The target is a DUF6894 family protein from Bradyrhizobium sp. CCGB12.

Target sequence: MARHERIRVPLDSREMAMPEPPAPLPVFPGMTFFHFDLYDGNEDHTDEDGNDLPDVPAARRLAIEALGQMIIDAGVKDQHGLKAVTVRDARGEVLRVSANIIVSTP

Starting nanobody binder, numbered sequentially along the chain: EVQLVESGGGLVQAGESLRLSCAASGSIYIIREMGWYRQPPGKQREGVAAIYSDGGTDYAESVKGRFAISKANAKNTVYLQMNSLRPEDTAVYYCKVKDLVRPYWGQGTQVTVSS

Co-folded model of the target and the binder:
């Protein structure tokens, strides 16, 4: 997917400055740029980089996969409640997937 | 919070090999890319190699055929096998791990190749 990324680094190396990420590649024919914002039940994590994907179904599959990994992480940490992934493109929100972890004991 | 731990750097003679490792831990959801960048003395940091979630790889032309990137998904670990090292490969090598949301960077490990 990102095979044509140009690799760039900051000019000043004296500080422990993190290198600037590579510029996004141009959108290829048949690709759309999506951002994935995560809500882990505590904090929002805004996608600053974005992802170049062929279509909305591809973005939906990744959003569901990310939600699944958040649920696995929540299980390891014994965390409950709402988890969500919001997918955005240049026009705004495209879709949102969510799950609510509720523990009920008899 | 994500932590990247690099290891394997050091001082070697030209023509020798080194293997770098970078292990990622913490709340990393979907890894999209793992890779290595380097900063030679007095120069800008440059890309060396990348490996993507589908197993595809990219290499800088200056290292193609000499370096090999690989990963161990179960350990969230990326490796860089550096063969036929040259003095111009001398640099601080940085690990990069990009998940769905953002890139993370390691602290760097020094590689010095003497004549």
């Amino acid at each position: 997917m990102a095979r044509h990324e140009r690799i760039r680094v900051p000019l000043d190396s004296r500080e422990m400055a993190m290198p600037e990420p590579p510029a996004p590649l141009p959108v290829f024919p048949g690709m759309t740029f999506f951002h994935f914002d995560l809500y882990d039940g505590n904090e929002d994590h805004t996608d600053e980089d974005g992802n170049d994907l062929p279509d909305v179904p591809a973005a939906r599959r990744l959003a569901i996969e990310a939600l699944g990994q958040m649920i696995i992480d929540a299980g390891v940490k014994d965390q409950h409640g709402l988890k969500a992934v919001t997918v955005r493109d240049a026009r705004g929100e495209v879709l949102r997937v969510s799950a609510n972890i509720i523990v009920s004991t008899p | 919070e994500v932590q990247l731990v690099e290891s394997g750097g050091g001082l070697v003679q030209a023509g020798e090999s080194l293997r770098l490792s970078c292990a990622a831990s913490g709340s990393i959801y979907i890894i999209r890319e793992m890779g290595w960048y380097r900063q030679p003395p007095g120069k800008q940091r440059e890309g060396v190699a990348a490996i993507y979630s589908d197993g595809g790889t990219d290499y800088a032309e200056s290292v193609k055929g000499r370096f090999a990137i690989s990963k161990a998904n179960a350990k969230n670990t990326v490796y860089l096998q550096m063969n036929s090292l040259r003095p111009e490969d001398t640099a601080v090598y940085y690990c990069k791990v990009k998940d769905l949301v953002r890139p993370y960077w390691g602290q760097g490990t020094q590689v010095t190749v003497s004549s």

All structures here are computer models, and every effect on binding is predicted from them, not measured.

The first design changes the binder's Asp58 to Lys, in CDR2, and predicted binding stays level. Neither side chain keeps a steady hold on the target, so the reversed charge probably has little to act on, although the pose shifts. The starting sequence remains the best design so far.

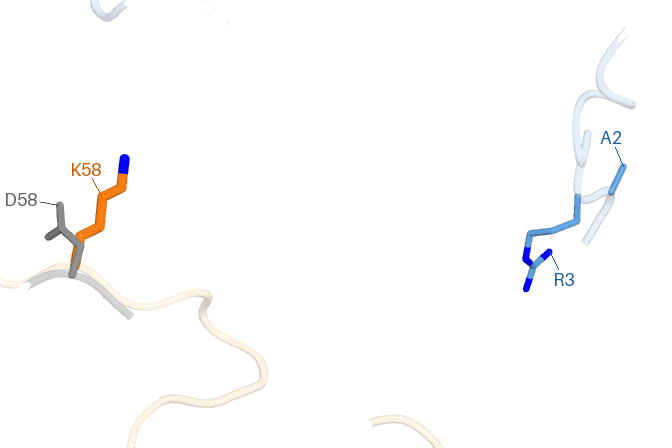
Binder Asp58 to Lys, with the old side chain in gray, the new one in orange, and target Ala2 and Arg3 in blue. Here and below, any dashes link polar atoms that lie close in one sampled model; the discussion ignores those that don't recur across predictions.

When Arg102 to Asp is modeled in the binder's CDR3, the stability of the complex is essentially unaffected. The arginine only grazes target His45, Thr46 and Asp49, and the aspartate, in a shifted pose, finds no lasting partner. There seems to be little to lose here in this sequence. The change is not kept.

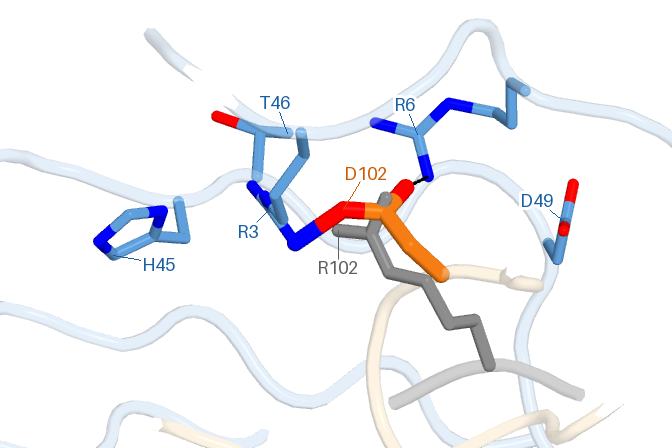
Binder Arg102 to Asp, with target Arg3, Arg6, His45, Thr46 and Asp49.

Where the binder's Val101 is changed to Gly, also in CDR3, predicted affinity climbs. Valine rests against target Leu38, His45 and Asp47. Glycine instead uses its backbone to hydrogen bond with target Asp47 and with the backbone of target Asp49. As the pose moves, binder Tyr29 reaches target Asp73 and binder Arg102 settles on target Thr46, while binder Leu100 loses its backbone hydrogen bond to target Asn51. Removing the side chain plausibly lets CDR3 lie closer to this acidic target loop. Gly101 is carried forward.

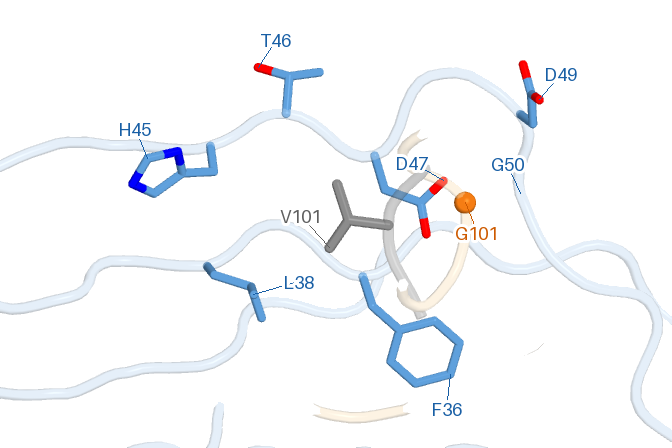
Binder Val101 to Gly, with target Leu38, His45, Thr46, Asp47 and Asp49.

In the design with Ile30 to Val, in the binder's CDR1, computed recognition of the target improves over the best design so far. Isoleucine lies against Glu65 and Ala66 of a target helix, and valine, a carbon smaller, touches Leu62 as well. Binder Lys98 gains a hydrogen bond to the backbone of target Gly50, and binder Leu100 now meets target Ala66. The smaller nonpolar group may let the helix seat more snugly. Val30 is kept alongside Gly101.

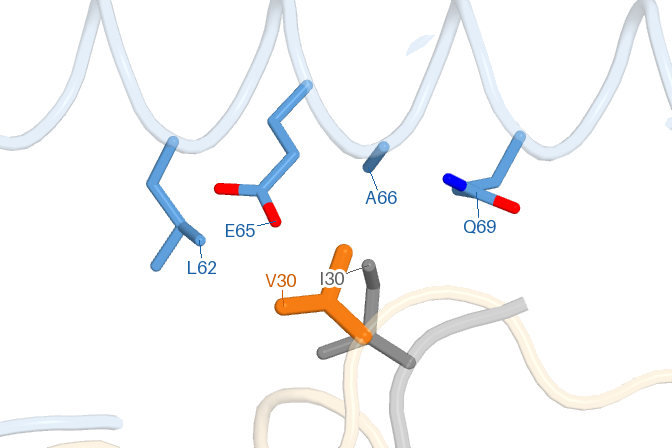
Binder Ile30 to Val, with target Leu62, Glu65, Ala66 and Gln69.

In the model, Asp58 to Asn appears to leave the binder no better or worse at binding. This CDR2 aspartate now brushes the target from Arg6 to Val9, while the neutral asparagine makes no consistent contact. Despite the target arginines nearby, the negative charge seems to contribute little. Asp58 stays.

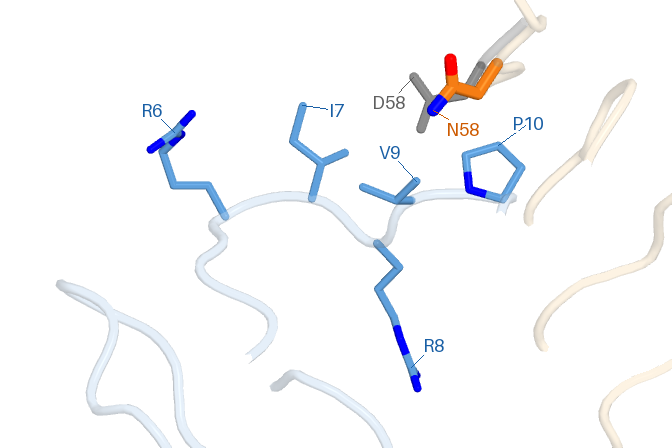
Binder Asp58 to Asn, with target Arg6, Ile7, Arg8, Val9 and Pro10.

Changing the binder's Arg102 to Gly weakens predicted binding. In the best design so far, the arginine lies against target Leu38 and Thr46, and glycine offers nothing in its place. The pose shifts, binder Leu100 comes away from target Leu38 and Ala66, and binder Gly101 loses its hydrogen bond to target Asp47. The long side chain now appears to brace CDR3, so it is retained.

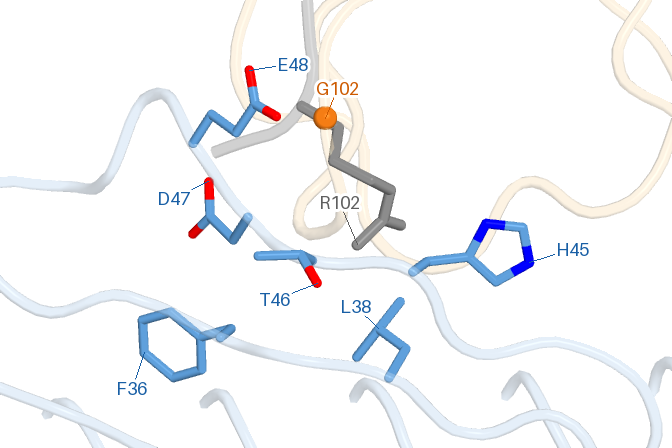
Binder Arg102 to Gly, with target Phe36, Leu38, His45, Thr46 and Asp47.

Given Val30 to Thr in the binder's CDR1, predicted binding drops sharply. Valine fits against target Leu62, Glu65 and Ala66, but the threonine design cannot be placed reliably on the target, leaving no new contacts to compare. Threonine has nearly the same shape, with a hydroxyl replacing a methyl, so the cost of burying a polar group is a likely cause. Val30 stays.

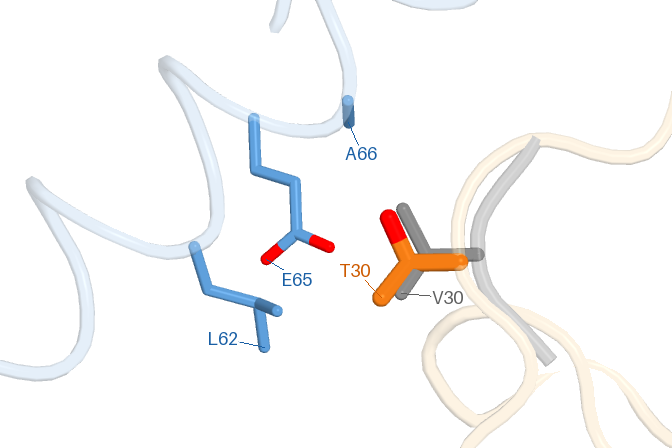
Binder Val30 to Thr, with target Leu62, Glu65 and Ala66.

When Tyr29 to Leu is modeled in the binder's CDR1, the complex is strongly destabilized. Tyrosine spans target Leu38, Gln69, Met70 and Asp73, and hydrogen bonds to that aspartate. Leucine keeps the other partners but loses Asp73 entirely. The pose shifts, breaking the hydrogen bonds from binder Arg32 to target Asn51 and from binder Gly101 to target Asp47 and Asp49. Tyrosine's reach may help align both binder loops, and the change is dropped.

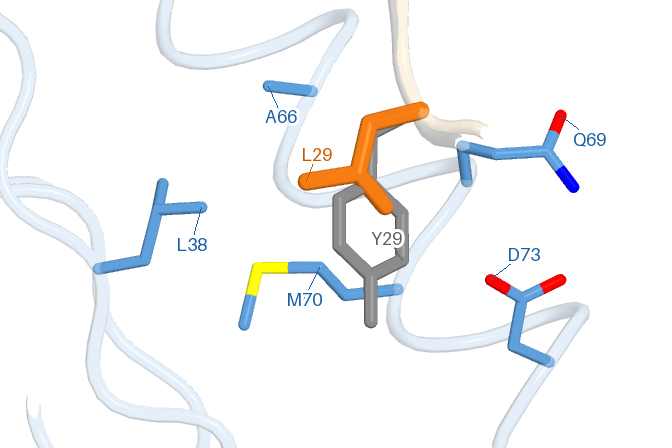
Binder Tyr29 to Leu, with target Leu38, Ala66, Gln69, Met70 and Asp73.

Where the binder's Arg32 is changed to Trp, again in CDR1, computed affinity falls steeply. Arginine hydrogen bonds to target Asn51 and leans on target Leu62. With tryptophan, no trustworthy arrangement of the complex emerges. A rigid, bulky ring is probably a poor substitute for a flexible chain with a charged tip. Arg32 is retained.

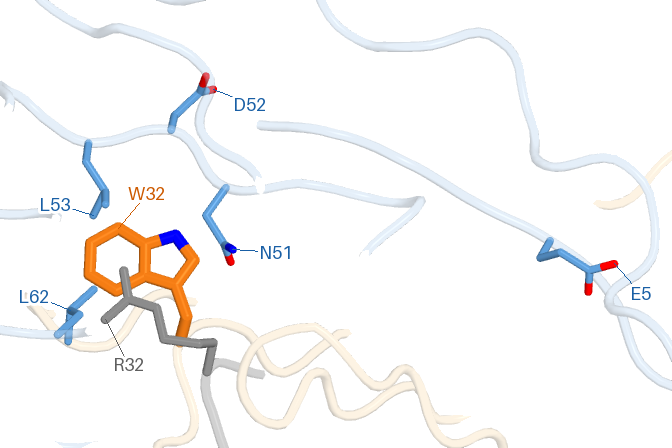
Binder Arg32 to Trp, with target Glu5, Asn51, Asp52, Leu53 and Leu62.

In the design with Leu100 to Ile, in the binder's CDR3, predicted recognition is better than in the best design so far. Leucine contacts target Phe36, Leu38, Leu62 and Ala66, whereas isoleucine keeps only the strand residues Phe36 and Leu38. In the new pose, binder Gly101 hydrogen bonds to target His45 in place of Asp47 and Asp49, and binder Arg102 leaves target Thr46. Branching nearer the backbone may suit the loop, but the contacts alone do not explain the gain. Ile100 joins Val30 and Gly101.

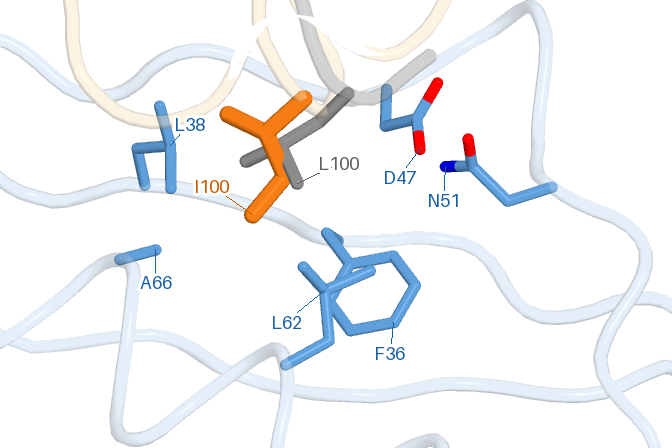
Binder Leu100 to Ile, with target Phe36, Leu38, Leu62 and Ala66.

In the model, Tyr29 to Phe appears to leave the binder worse at binding the target. Both rings cover target Leu38, Gln69, Met70 and Asp73, but the pose moves and binder Gly101 loses its hydrogen bond to target His45. Tyrosine makes no steady hydrogen bond to the target in this background, so its hydroxyl may matter through how it positions the ring. Tyr29 stays.

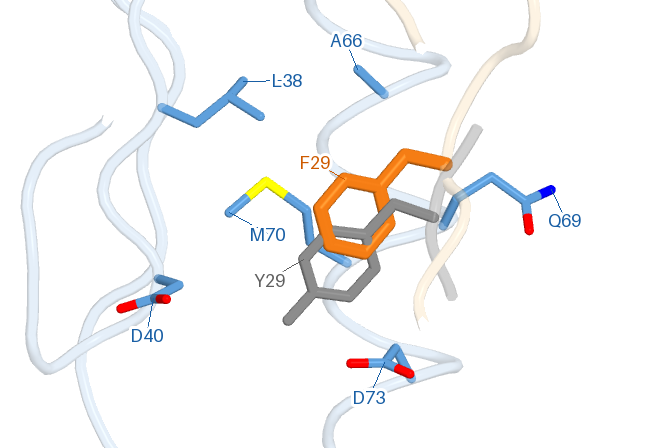
Binder Tyr29 to Phe, with target Leu38, Asp40, Gln69, Met70 and Asp73.

Pro103 to Ser, in the binder's CDR3, leaves predicted binding about unchanged. Proline only skims target His45 and Asp49. Serine forms a hydrogen bond to that aspartate, but the bond between binder Gly101 and target His45 disappears, and the gain and loss may cancel. The change is not carried forward.

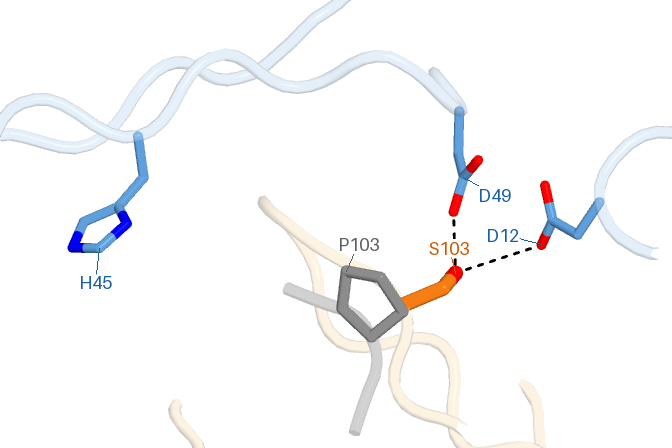
Binder Pro103 to Ser, with target Asp12, His45 and Asp49.

Given Thr57 to Ile in the binder's CDR2, computed binding holds level. The pose shifts, but neither residue engages the target consistently, so the added nonpolar surface presumably has nothing to cover. Thr57 remains.

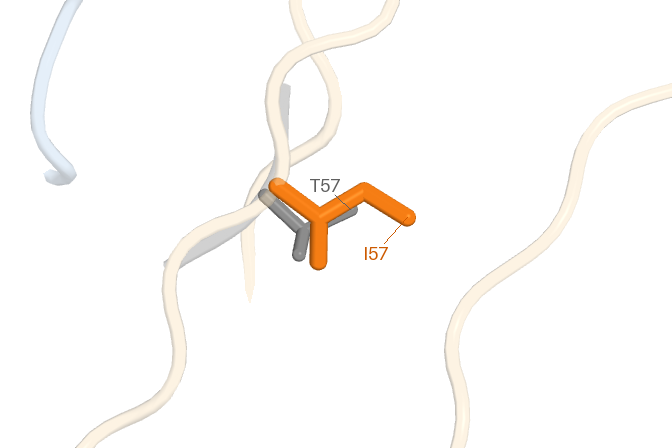
Binder Thr57 to Ile, with no target residue near enough to be drawn.

When the binder's Arg102 to Gly is modeled again, now with Ile100 present, the complex is about as stable as before. Arginine rests on target Leu38 and His45, while glycine only brushes target Asp47 and Asp49. In the shifted pose, binder Val30 and Arg32 leave target Leu62, and Arg32 loses its bond to target Asn51. In exchange, binder Lys98 forms a salt bridge with target Asp49, and binder Ile100 gains contact with target Leu62 and a backbone hydrogen bond to target Asn51. This compensation may be why a change that hurt earlier is tolerated here. Arg102 stays.

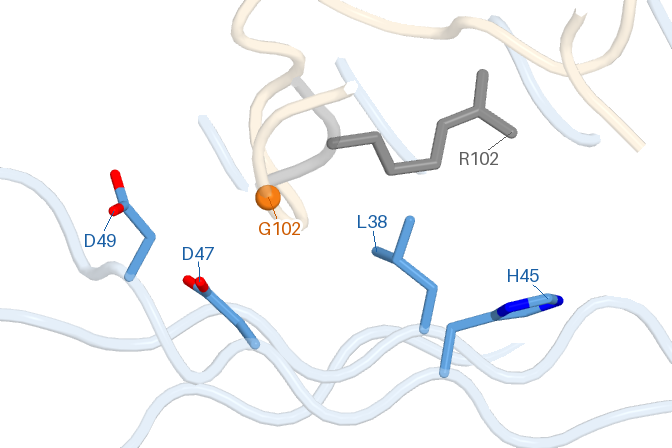
Binder Arg102 to Gly, with target Leu38, His45, Asp47 and Asp49.

Where the binder's Ser53 is changed to Asp, predicted affinity is preserved. The pose moves, but neither residue has a regular partner on the target, which again suggests that CDR2 lies outside the working interface. The change is set aside.

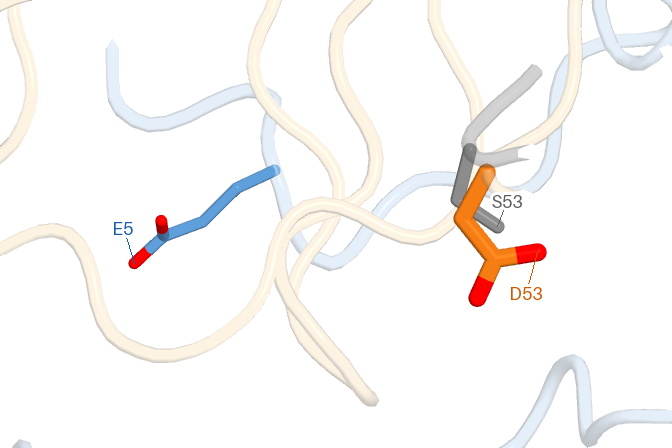
Binder Ser53 to Asp, with target Glu5.

In the design with Ser27 to Ala, in the binder's CDR1, modeled recognition is poorer than in the best design so far. Serine hydrogen bonds to Asp73 and Lys77 on the target helix, while alanine merely touches Asp73 in a shifted pose. A hydroxyl can both donate and accept hydrogen bonds, which probably suits these opposite charges as a methyl cannot. Ser27 is retained.

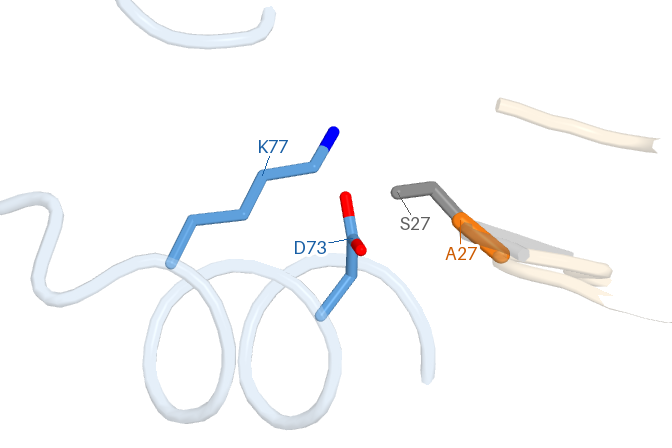
Binder Ser27 to Ala, with target Asp73 and Lys77.

In the model, Arg32 to Asn appears to leave the binder much worse at binding the target. Asparagine still hydrogen bonds to target Asn51 but lacks arginine's contact with target Leu62. The pose shifts, and binder framework residue Tyr37 meets target Arg8 and bonds to its backbone, without making up the loss. Together with the tryptophan result, this suggests that arginine's length, flexibility or charge matters beyond the hydrogen bond. The change is dropped.

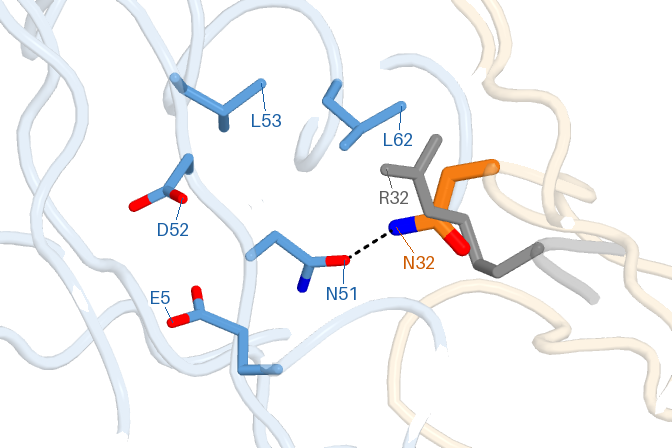
Binder Arg32 to Asn, with target Glu5, Asn51, Asp52, Leu53 and Leu62.

The best design overall carries Ile30 to Val, Leu100 to Ile and Val101 to Gly. It is predicted to bind far better than the starting nanobody, and its interface is modeled with moderate confidence.

Final binder sequence: EVQLVESGGGLVQAGESLRLSCAASGSIYVIREMGWYRQPPGKQREGVAAIYSDGGTDYAESVKGRFAISKANAKNTVYLQMNSLRPEDTAVYYCKVKDIGRPYWGQGTQVTVSS

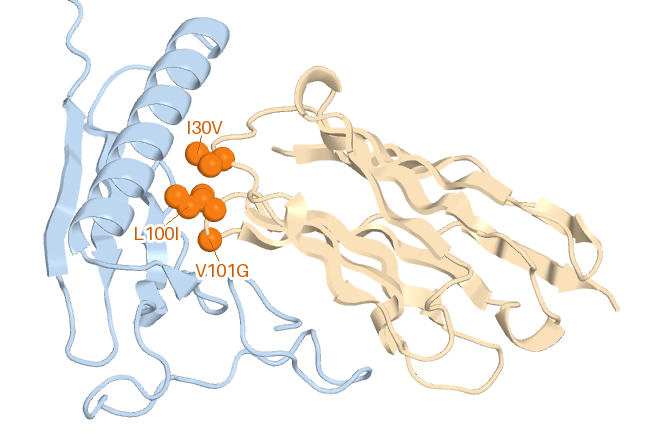
The whole final complex, with the target in pale blue, the binder in pale orange, and the side chains that differ from the start as orange spheres.

Against this target, the predictions favor a binder that lays CDR1 along the helical stretch from target Leu62 to Lys77. Binder position 27 does better with a hydroxyl facing target Asp73 and Lys77. Binder position 29 prefers tyrosine across target Leu38, Gln69, Met70 and Asp73, and position 30 prefers a compact, nonpolar valine against target Leu62, Glu65 and Ala66. At binder position 32, arginine is favored, reaching both target Asn51 and Leu62.

In the binder's CDR3, the predictions favor isoleucine at position 100, on the hydrophobic target residues Phe36 and Leu38, followed by a glycine whose backbone bonds to the target loop at His45. Binder Lys98 contacts target Asp49 and Gly50, though no design tests its replacement. The value of binder Arg102 depends on the neighboring sequence, so it is worth rechecking whenever the loop changes.

The binder changes most costly to predicted binding are threonine at position 30, leucine at 29, and tryptophan or asparagine at 32. Removing the hydroxyl from Ser27 or Tyr29 is also disfavored. The changes tried at binder positions 53, 57, 58 and 103 bring no predicted benefit.